Designing a minibinder for a YhcH/YjgK/YiaL family protein

The target is a YhcH/YjgK/YiaL family protein from Eubacteriales.

Target sequence: MIFSKLNGGDDLSAYPAAIQRALAYLRDTDIMSLELGRHELEGDDMFVNVMDMTTHPMEGSHPEVHKKYIDLMYWPEGGERIGVAPYLGTEPVFEARPENDISLLEDVANECMLVATPGCFGIFFPWDAHRPALMLGDAPATSRKVVVKISMALLAR

Starting binder: GLTPEQVATLTERERNVYFSGEELLAAIEQNAKDLEEAKKIGPKEAKKALSRFYQVNNQYEEDVQGEYLKIMARFQ

Backbone model:
């Protein structure tokens, strides 16, 4: 898991090449001008989902994992809290939707809370269980969110 | 939803999006009903149901909505 600022002090050359390309795209693009939905960067190997995300309470929520894709999350506005924990592969599954590359877990151990605000990005690998869209305040709020899906196959290149 | 004849005109990728969209929208509808019932029980149950509702709604918006709506617009 990597959690940082898009225009902070990060030396992007230290990241895998596919992640460098995704972060460069986010730096170089007027994200708020993009239409909602899917934008392909490198076909099915790398694409961007632009959404209006609504935050919710932690109670009753489930952490998630992905197998095929890395999630690179970016918040151009608004934000959320995100639980993150190591995924051991033994956690009980609440619901699996393999056609969407997602498994929802009953719960996780060692969960840490990230506080995402405008300009933050987070990178969640298949071994990072994460519980996104948690309320920052005491009520649901809707804001623009971007998720770059990066195929794990690109990391082998 | 689409008729079987209309579904037959979709590519395999488009059919996967279409059926995922149908499934998630049905779940959102059921979760909305569950939220209304949970409100009658109490605030703890309402909070859990609210989380489940928005968790599924966010999944639909992230993964499916854009492409699903493009497919549905084709047959208007």
């Amino acid at each position: 898991m990597i959690f940082s600022k898009l225009n902070g002090g990060d030396d992007l050359s230290a990241y895998p090449a596919a992640i460098q390309r995704a972060l460069a795209y986010l730096r170089d693009t007027d994200i708020m001008s993009l239409e909602l939905g899917r934008h392909e960067l490198e076909g099915d190997d790398m694409f961007v989902n632009v959404m209006d995300m609504t935050t919710h309470p932690m109670e009753g929520s489930h952490p998630e994992v992905h197998k095929k894709y890395i999630d690179l999350m970016y918040w151009p506005e608004g934000g959320e809290r995100i639980g993150v924990a190591p995924y051991l592969g033994t956690e009980p599954v609440f619901e699996a939707r393999p056609e969407n590359d997602i498994s929802l877990l009953e719960d996780v151990a060692n969960e840490c809370m990230l506080v995402a605000t405008p300009g933050c990005f987070g990178i969640f690998f298949p071994w990072d269980a994460h519980r996104p869209a948690l309320m920052l305040g005491d009520a649901p709020a809707t804001s623009r969110k971007v998720v770059v899906k990066i195929s794990m196959a690109l990391l082998a290149r | 939803g689409l008729t079987p004849e209309q579904v037959a005109t979709l590519t395999e990728r488009e059919r996967n999006v279409y059926f995922s969209g149908e499934e998630l929208l049905a779940a959102i509808e059921q979760n909305a009903k569950d939220l209304e019932e949970a409100k009658k029980i109490g605030p703890k149950e309402a909070k859990k149901a609210l989380s489940r509702f928005y968790q599924v709604n966010n999944q639909y918006e992230e993964d499916v909505q854009g492409e699903y709506l493009k497919i549905m617009a084709r047959f208007q």

Every structure and binding change here is a computational prediction, not an experimental observation.

Mutant 1. We begin with K47A+S51A, in the binder's third helix, and get a better predicted binder. Both alanines still touch the target's P57 loop, although the serine's hydrogen bonds to its backbone disappear. Binder K48 gains a salt bridge to target E59, while binder R52 loses one to E95. Small side chains may suit this close approach. The pair becomes our incumbent, the design to beat.

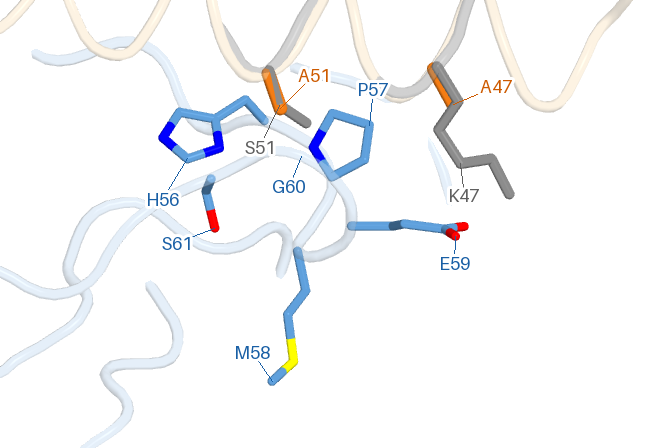
K47A and S51A beside target H56 through S61, with old side chains gray, new ones orange and target residues blue. Each close-up shows one of several predicted models, with close polar atoms joined by dashes; the discussion ignores those that don't recur across predictions.

Mutant 2. A47K+L50P ranks far worse. The restored lysine only grazes target E59, binder K48 loses its salt bridge, and position 50 lets go of target P57. Proline is the likelier culprit, since it removes a hydrophobic contact and tends to distort a helix.

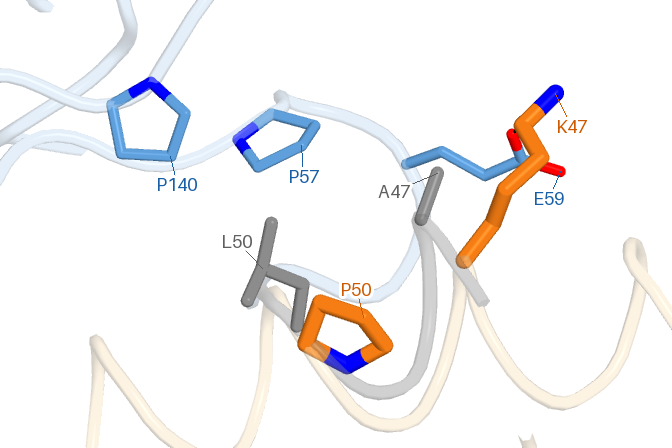
A47K and L50P near target P57, E59 and P140.

Mutant 3. With L50W+A51H+Q55H, the design is expected to be a much weaker binder. In the incumbent, these third-helix residues line the target from H56 to H62, with Q55 hydrogen-bonding to the H62 backbone. Three rings may crowd that loop, but the mutant has no reliable placement to inspect.

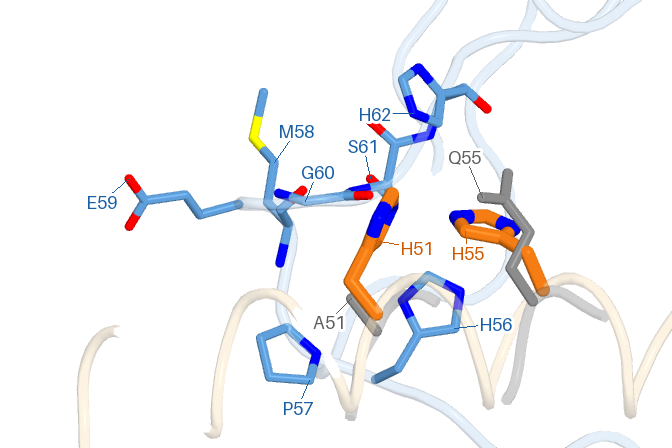
A51H and Q55H overlaid on the earlier design's pose, beside target H56 through H62.

Mutant 4. L24F+Q55G+Q59N is predicted to bind far worse. Binder L24, in the second helix, normally rests on target R97, and binder Q59 on I102. Glycine removes the side chain that bonds to target H62 and may loosen the helix. The modelled arrangement is too uncertain to assign blame.

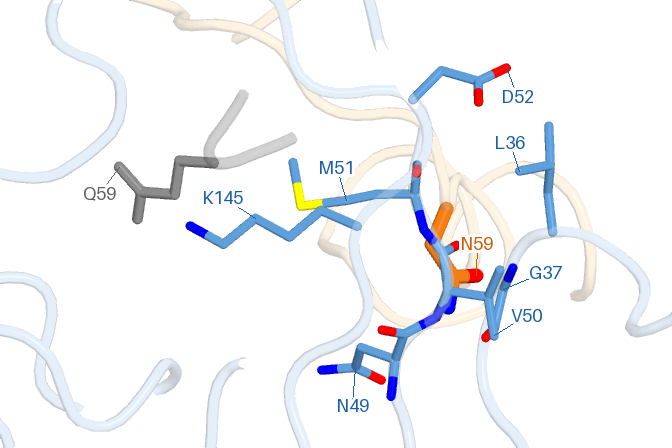
Q59N overlaid on the earlier design's pose, with target L36, G37, N49 through D52 and K145.

Mutant 5. K48S+E61N, both in the third helix, ranks about the same. Serine gives up the salt bridge to target E59, while asparagine turns a glancing contact into packing on target M51 and a hydrogen bond to the D52 backbone. Loss and gain may cancel, and we keep the incumbent.

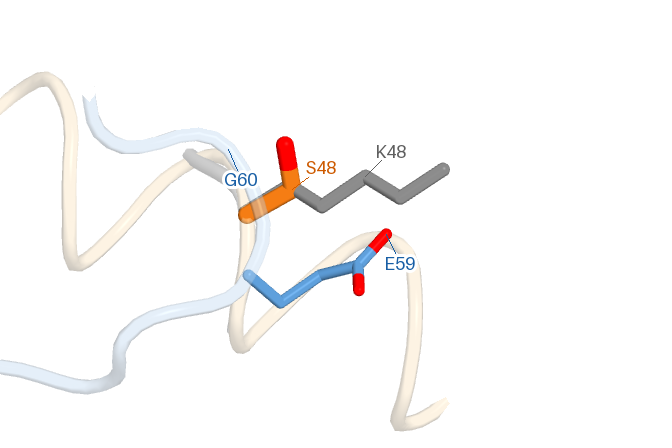
K48S beside target E59 and G60.

Mutant 6. L50F+Q59R gives a far poorer predicted binder. Phenylalanine reaches beyond target P57 to H56 and P140, but binder Y54 loses P140, as though displaced. Arginine leaves target I102 and sits near the similarly charged R97. Either crowding or repulsion could contribute.

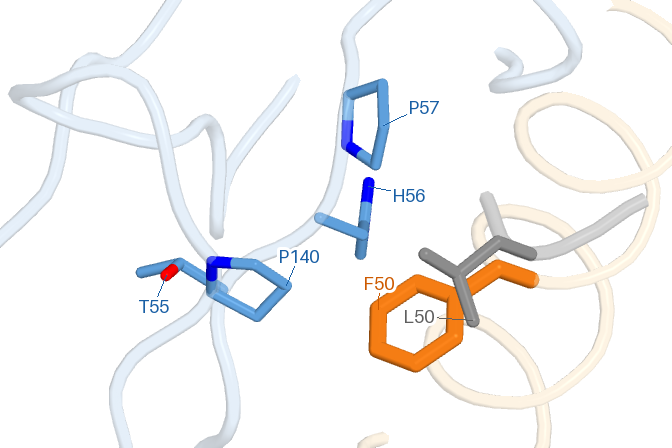
L50F among target T55, H56, P57 and P140.

Mutant 7. Next is R13P+S20A+K48R, which ranks much worse. In the second helix, proline removes a positive charge near target R38, and alanine brushes N100 much as serine does. Arginine at 48 still lies against target E59 and G60, though without lysine's salt bridge. These modest changes hardly explain the drop; proline may disturb the helix.

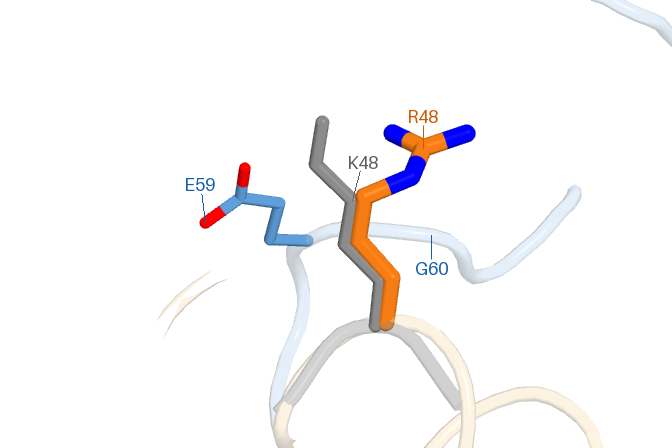
K48R next to target E59 and G60.

Mutant 8. E23A+R52H is expected to be a weaker binder. Binder E23, in the second helix, forms a salt bridge with target R97, and binder R52, in the third, lies against G60 and F94. Neither replacement keeps a lasting contact, suggesting that this patch takes long side chains to reach.

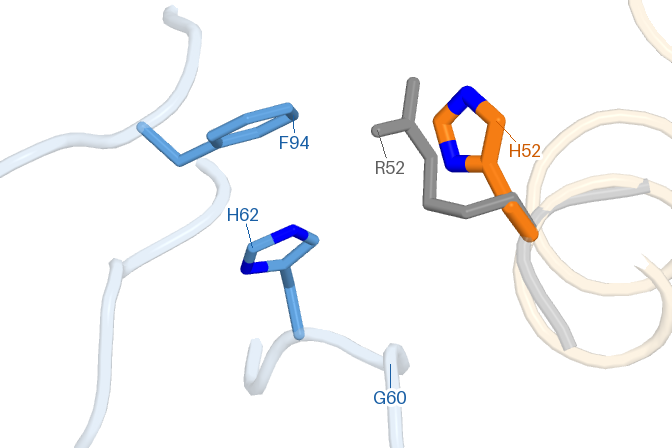
R52H with target G60, H62 and F94.

Mutant 9. For L24Q+K48Y+A51I, predicted binding is far worse, and no dependable pose emerges. The replacements alter the residue resting on target R97, remove the charge paired with E59, and put a branched side chain where alanine fits against H56, P57 and G60. Crowding there is plausible but unproven.

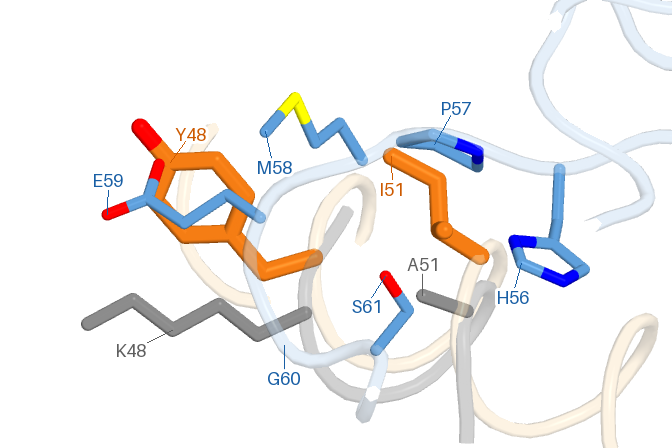
K48Y and A51I overlaid on the earlier design's pose, beside target H56 through S61.

Mutant 10. E12P+Q59R+G66S is predicted to bind better. Position 12, in the second helix, stays clear of the target. Arginine again trades target I102 for a spot near R97, so it is compatible with improvement, which points to L50F in mutant 6. Serine at 66, in the third helix, touches target G37 and hydrogen-bonds to the R38 backbone, where glycine has no steady contact. That may be the benefit, and all three replacements enter the incumbent.

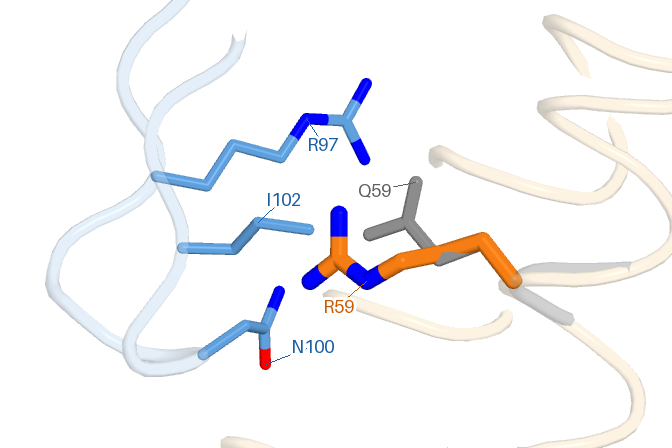
Q59R near target R97, N100 and I102.

Mutant 11. S20Y+N58Q ranks far worse. Tyrosine lies against target R97 and N100 but forfeits serine's hydrogen bond to N100. In the third helix, N58 nestles against target M51 and M53 and bonds to the T54 backbone, whereas glutamine only skims M53 and A133. One extra methylene seems to put the amide out of register.

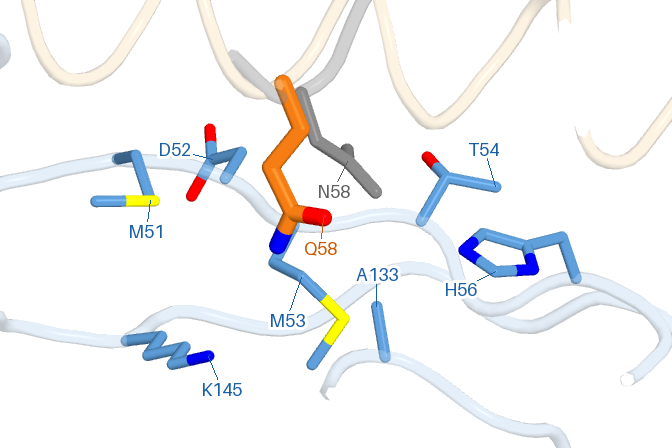
N58Q with target M51 through T54, H56, A133 and K145.

Mutant 12. S20A+E62I makes a much poorer predicted binder. Alanine cannot hydrogen-bond to target N100. Isoleucine, in the third helix, still touches target N49 and M51, but the contact with V147 and the backbone hydrogen bond to N49 vanish. Binder N58 also slips off M51, so branching may unsettle the helix's fit against these strands.

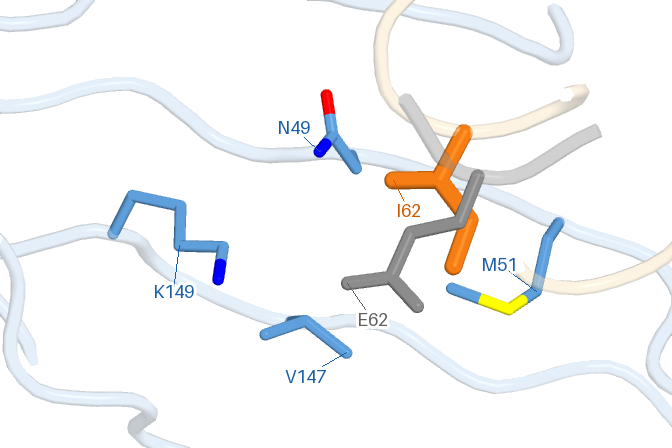
E62I against target N49, M51, V147 and K149.

Mutant 13. A47K+A51S+R59Q restores three starting residues and ranks about level with the incumbent, which stays. Lysine regains target E59, serine bonds to the backbone of P57 and E59, and glutamine returns to I102, while binder L50 loses P140. Evidently these positions allow alternatives, and the alanines are not essential.

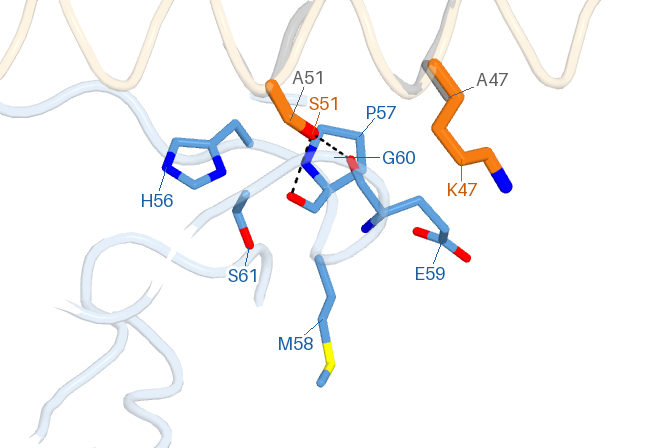
A47K and A51S along target H56 through S61.

Mutant 14. We try L50F+A51G+R59K, and it is expected to be a far weaker binder. Lysine reaches target I102, but glycine makes only faint contact with the loop that alanine rests on. Phenylalanine adds target H56 while binder Y54 again loses P140. That echo of mutant 6 suggests the ring competes with its neighbor.

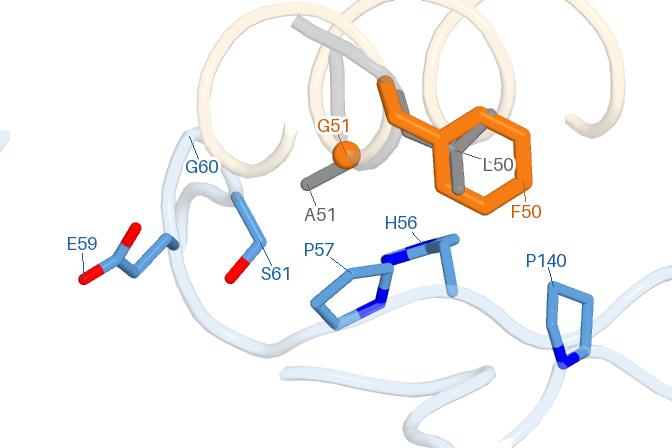
L50F and A51G with target H56, P57, E59 through S61 and P140.

Mutant 15. A47S+E61Q+V64F, all in the third helix, is a better predicted binder. Serine sits more loosely on target P57 than alanine. Glutamine swaps a negative charge skirting target D52 for packing on M51 and D52 and a hydrogen bond to the D52 backbone. Phenylalanine reaches target N100, which valine does not. Either new contact could help, and this mutant takes over as incumbent.

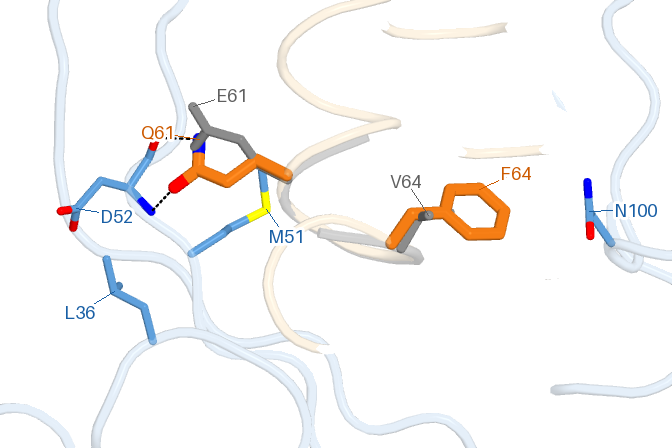
E61Q and V64F with target L36, M51, D52 and N100.

Mutant 16. E23Q+Q55K+Q61R is predicted to bind much worse. Glutamine reduces the salt bridge with target R97 to a hydrogen bond. Arginine keeps the bond to the target's D52 backbone and adds one to T54, but stops packing on M51. Lysine abandons target H56, S61 and H62 for L104, and losing that backbone anchor at H62 may be especially costly.

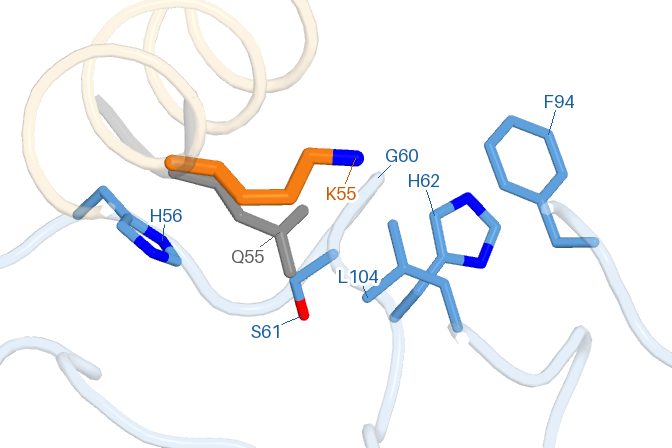
Q55K among target H56, G60 through H62, F94 and L104.

Mutant 17. With S20K+E67M, the design ranks worse. Methionine, in the third helix, grazes target R38 just as glutamate does. Lysine gains a salt bridge to target E99 but loses the hydrogen bond to N100, and binder R59 loses its bridge to E95. The added charge pairing apparently does not make up the difference.

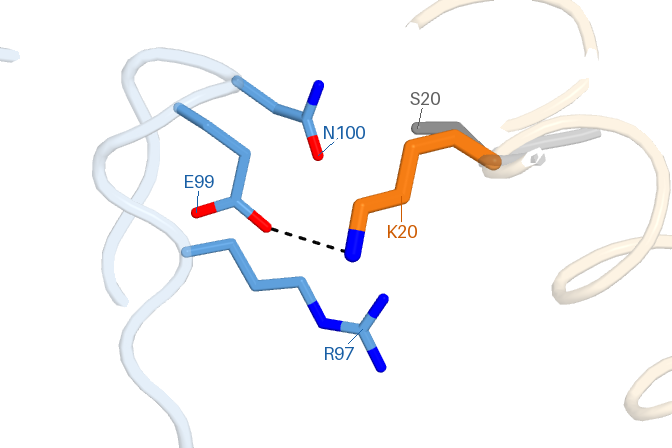
S20K near target R97, E99 and N100.

Mutant 18. R52L+Q61K+E62Q leaves predicted binding about unchanged, so the incumbent stands. Leucine gives up arginine's contacts with target F94 and E95, lysine retains the bond to the D52 backbone, and glutamine preserves the N49 backbone bond and packing on M51 and V147. Set beside E62I, this suggests that shape matters more than charge at 62.

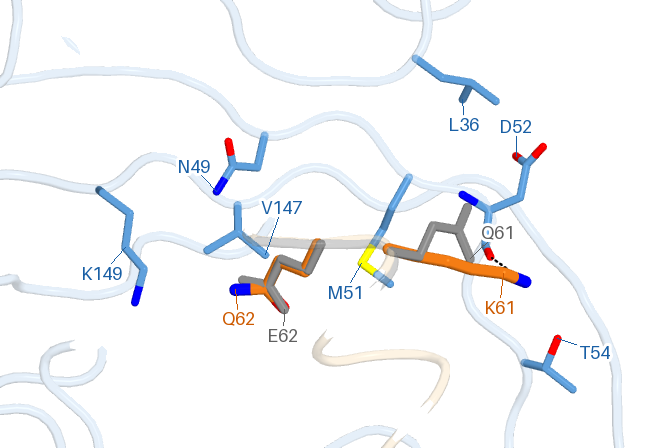
Q61K and E62Q with target L36, N49, M51, D52, T54, V147 and K149.

The best design overall is mutant 15, carrying E12P+K47S+S51A+Q59R+E61Q+V64F+G66S relative to the start. It is predicted to bind far better than the starting design, with a confidently modelled interface, although the S66 contacts of mutant 10 are not among its steady ones.

Final binder: GLTPEQVATLTPRERNVYFSGEELLAAIEQNAKDLEEAKKIGPKEASKALARFYQVNNRYQEDFQSEYLKIMARFQ

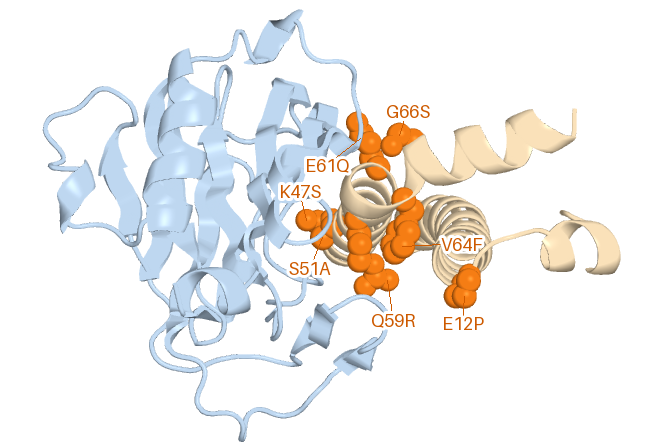
The final complex, with the target pale blue, the binder pale orange and side chains that differ from the start as orange spheres.

So what does this target want? Replacements always come in groups here, so each preference is an inference. The predictions favor a third helix whose amides hydrogen-bond to the target's backbone: binder Q55 to H62, N58 to T54 and Q61 to D52. At 62, they favor unbranched glutamate or glutamine lying against target M51 and V147.

At the target's P57 loop, they favor leucine at binder position 50, leaving room for Y54 against H56 and P140, and alanine or serine at 51. Toward target R97 and N100, they favor binder E23 for a salt bridge and S20 for a hydrogen bond, with F64 a plausible extra contact. Binder positions 47, 48, 52, 59 and 61 allow some variety.

The predictions argue against rings or proline at binder position 50, bulk or glycine at 51, replacing S20 or Q55, lengthening N58, and branching at 62.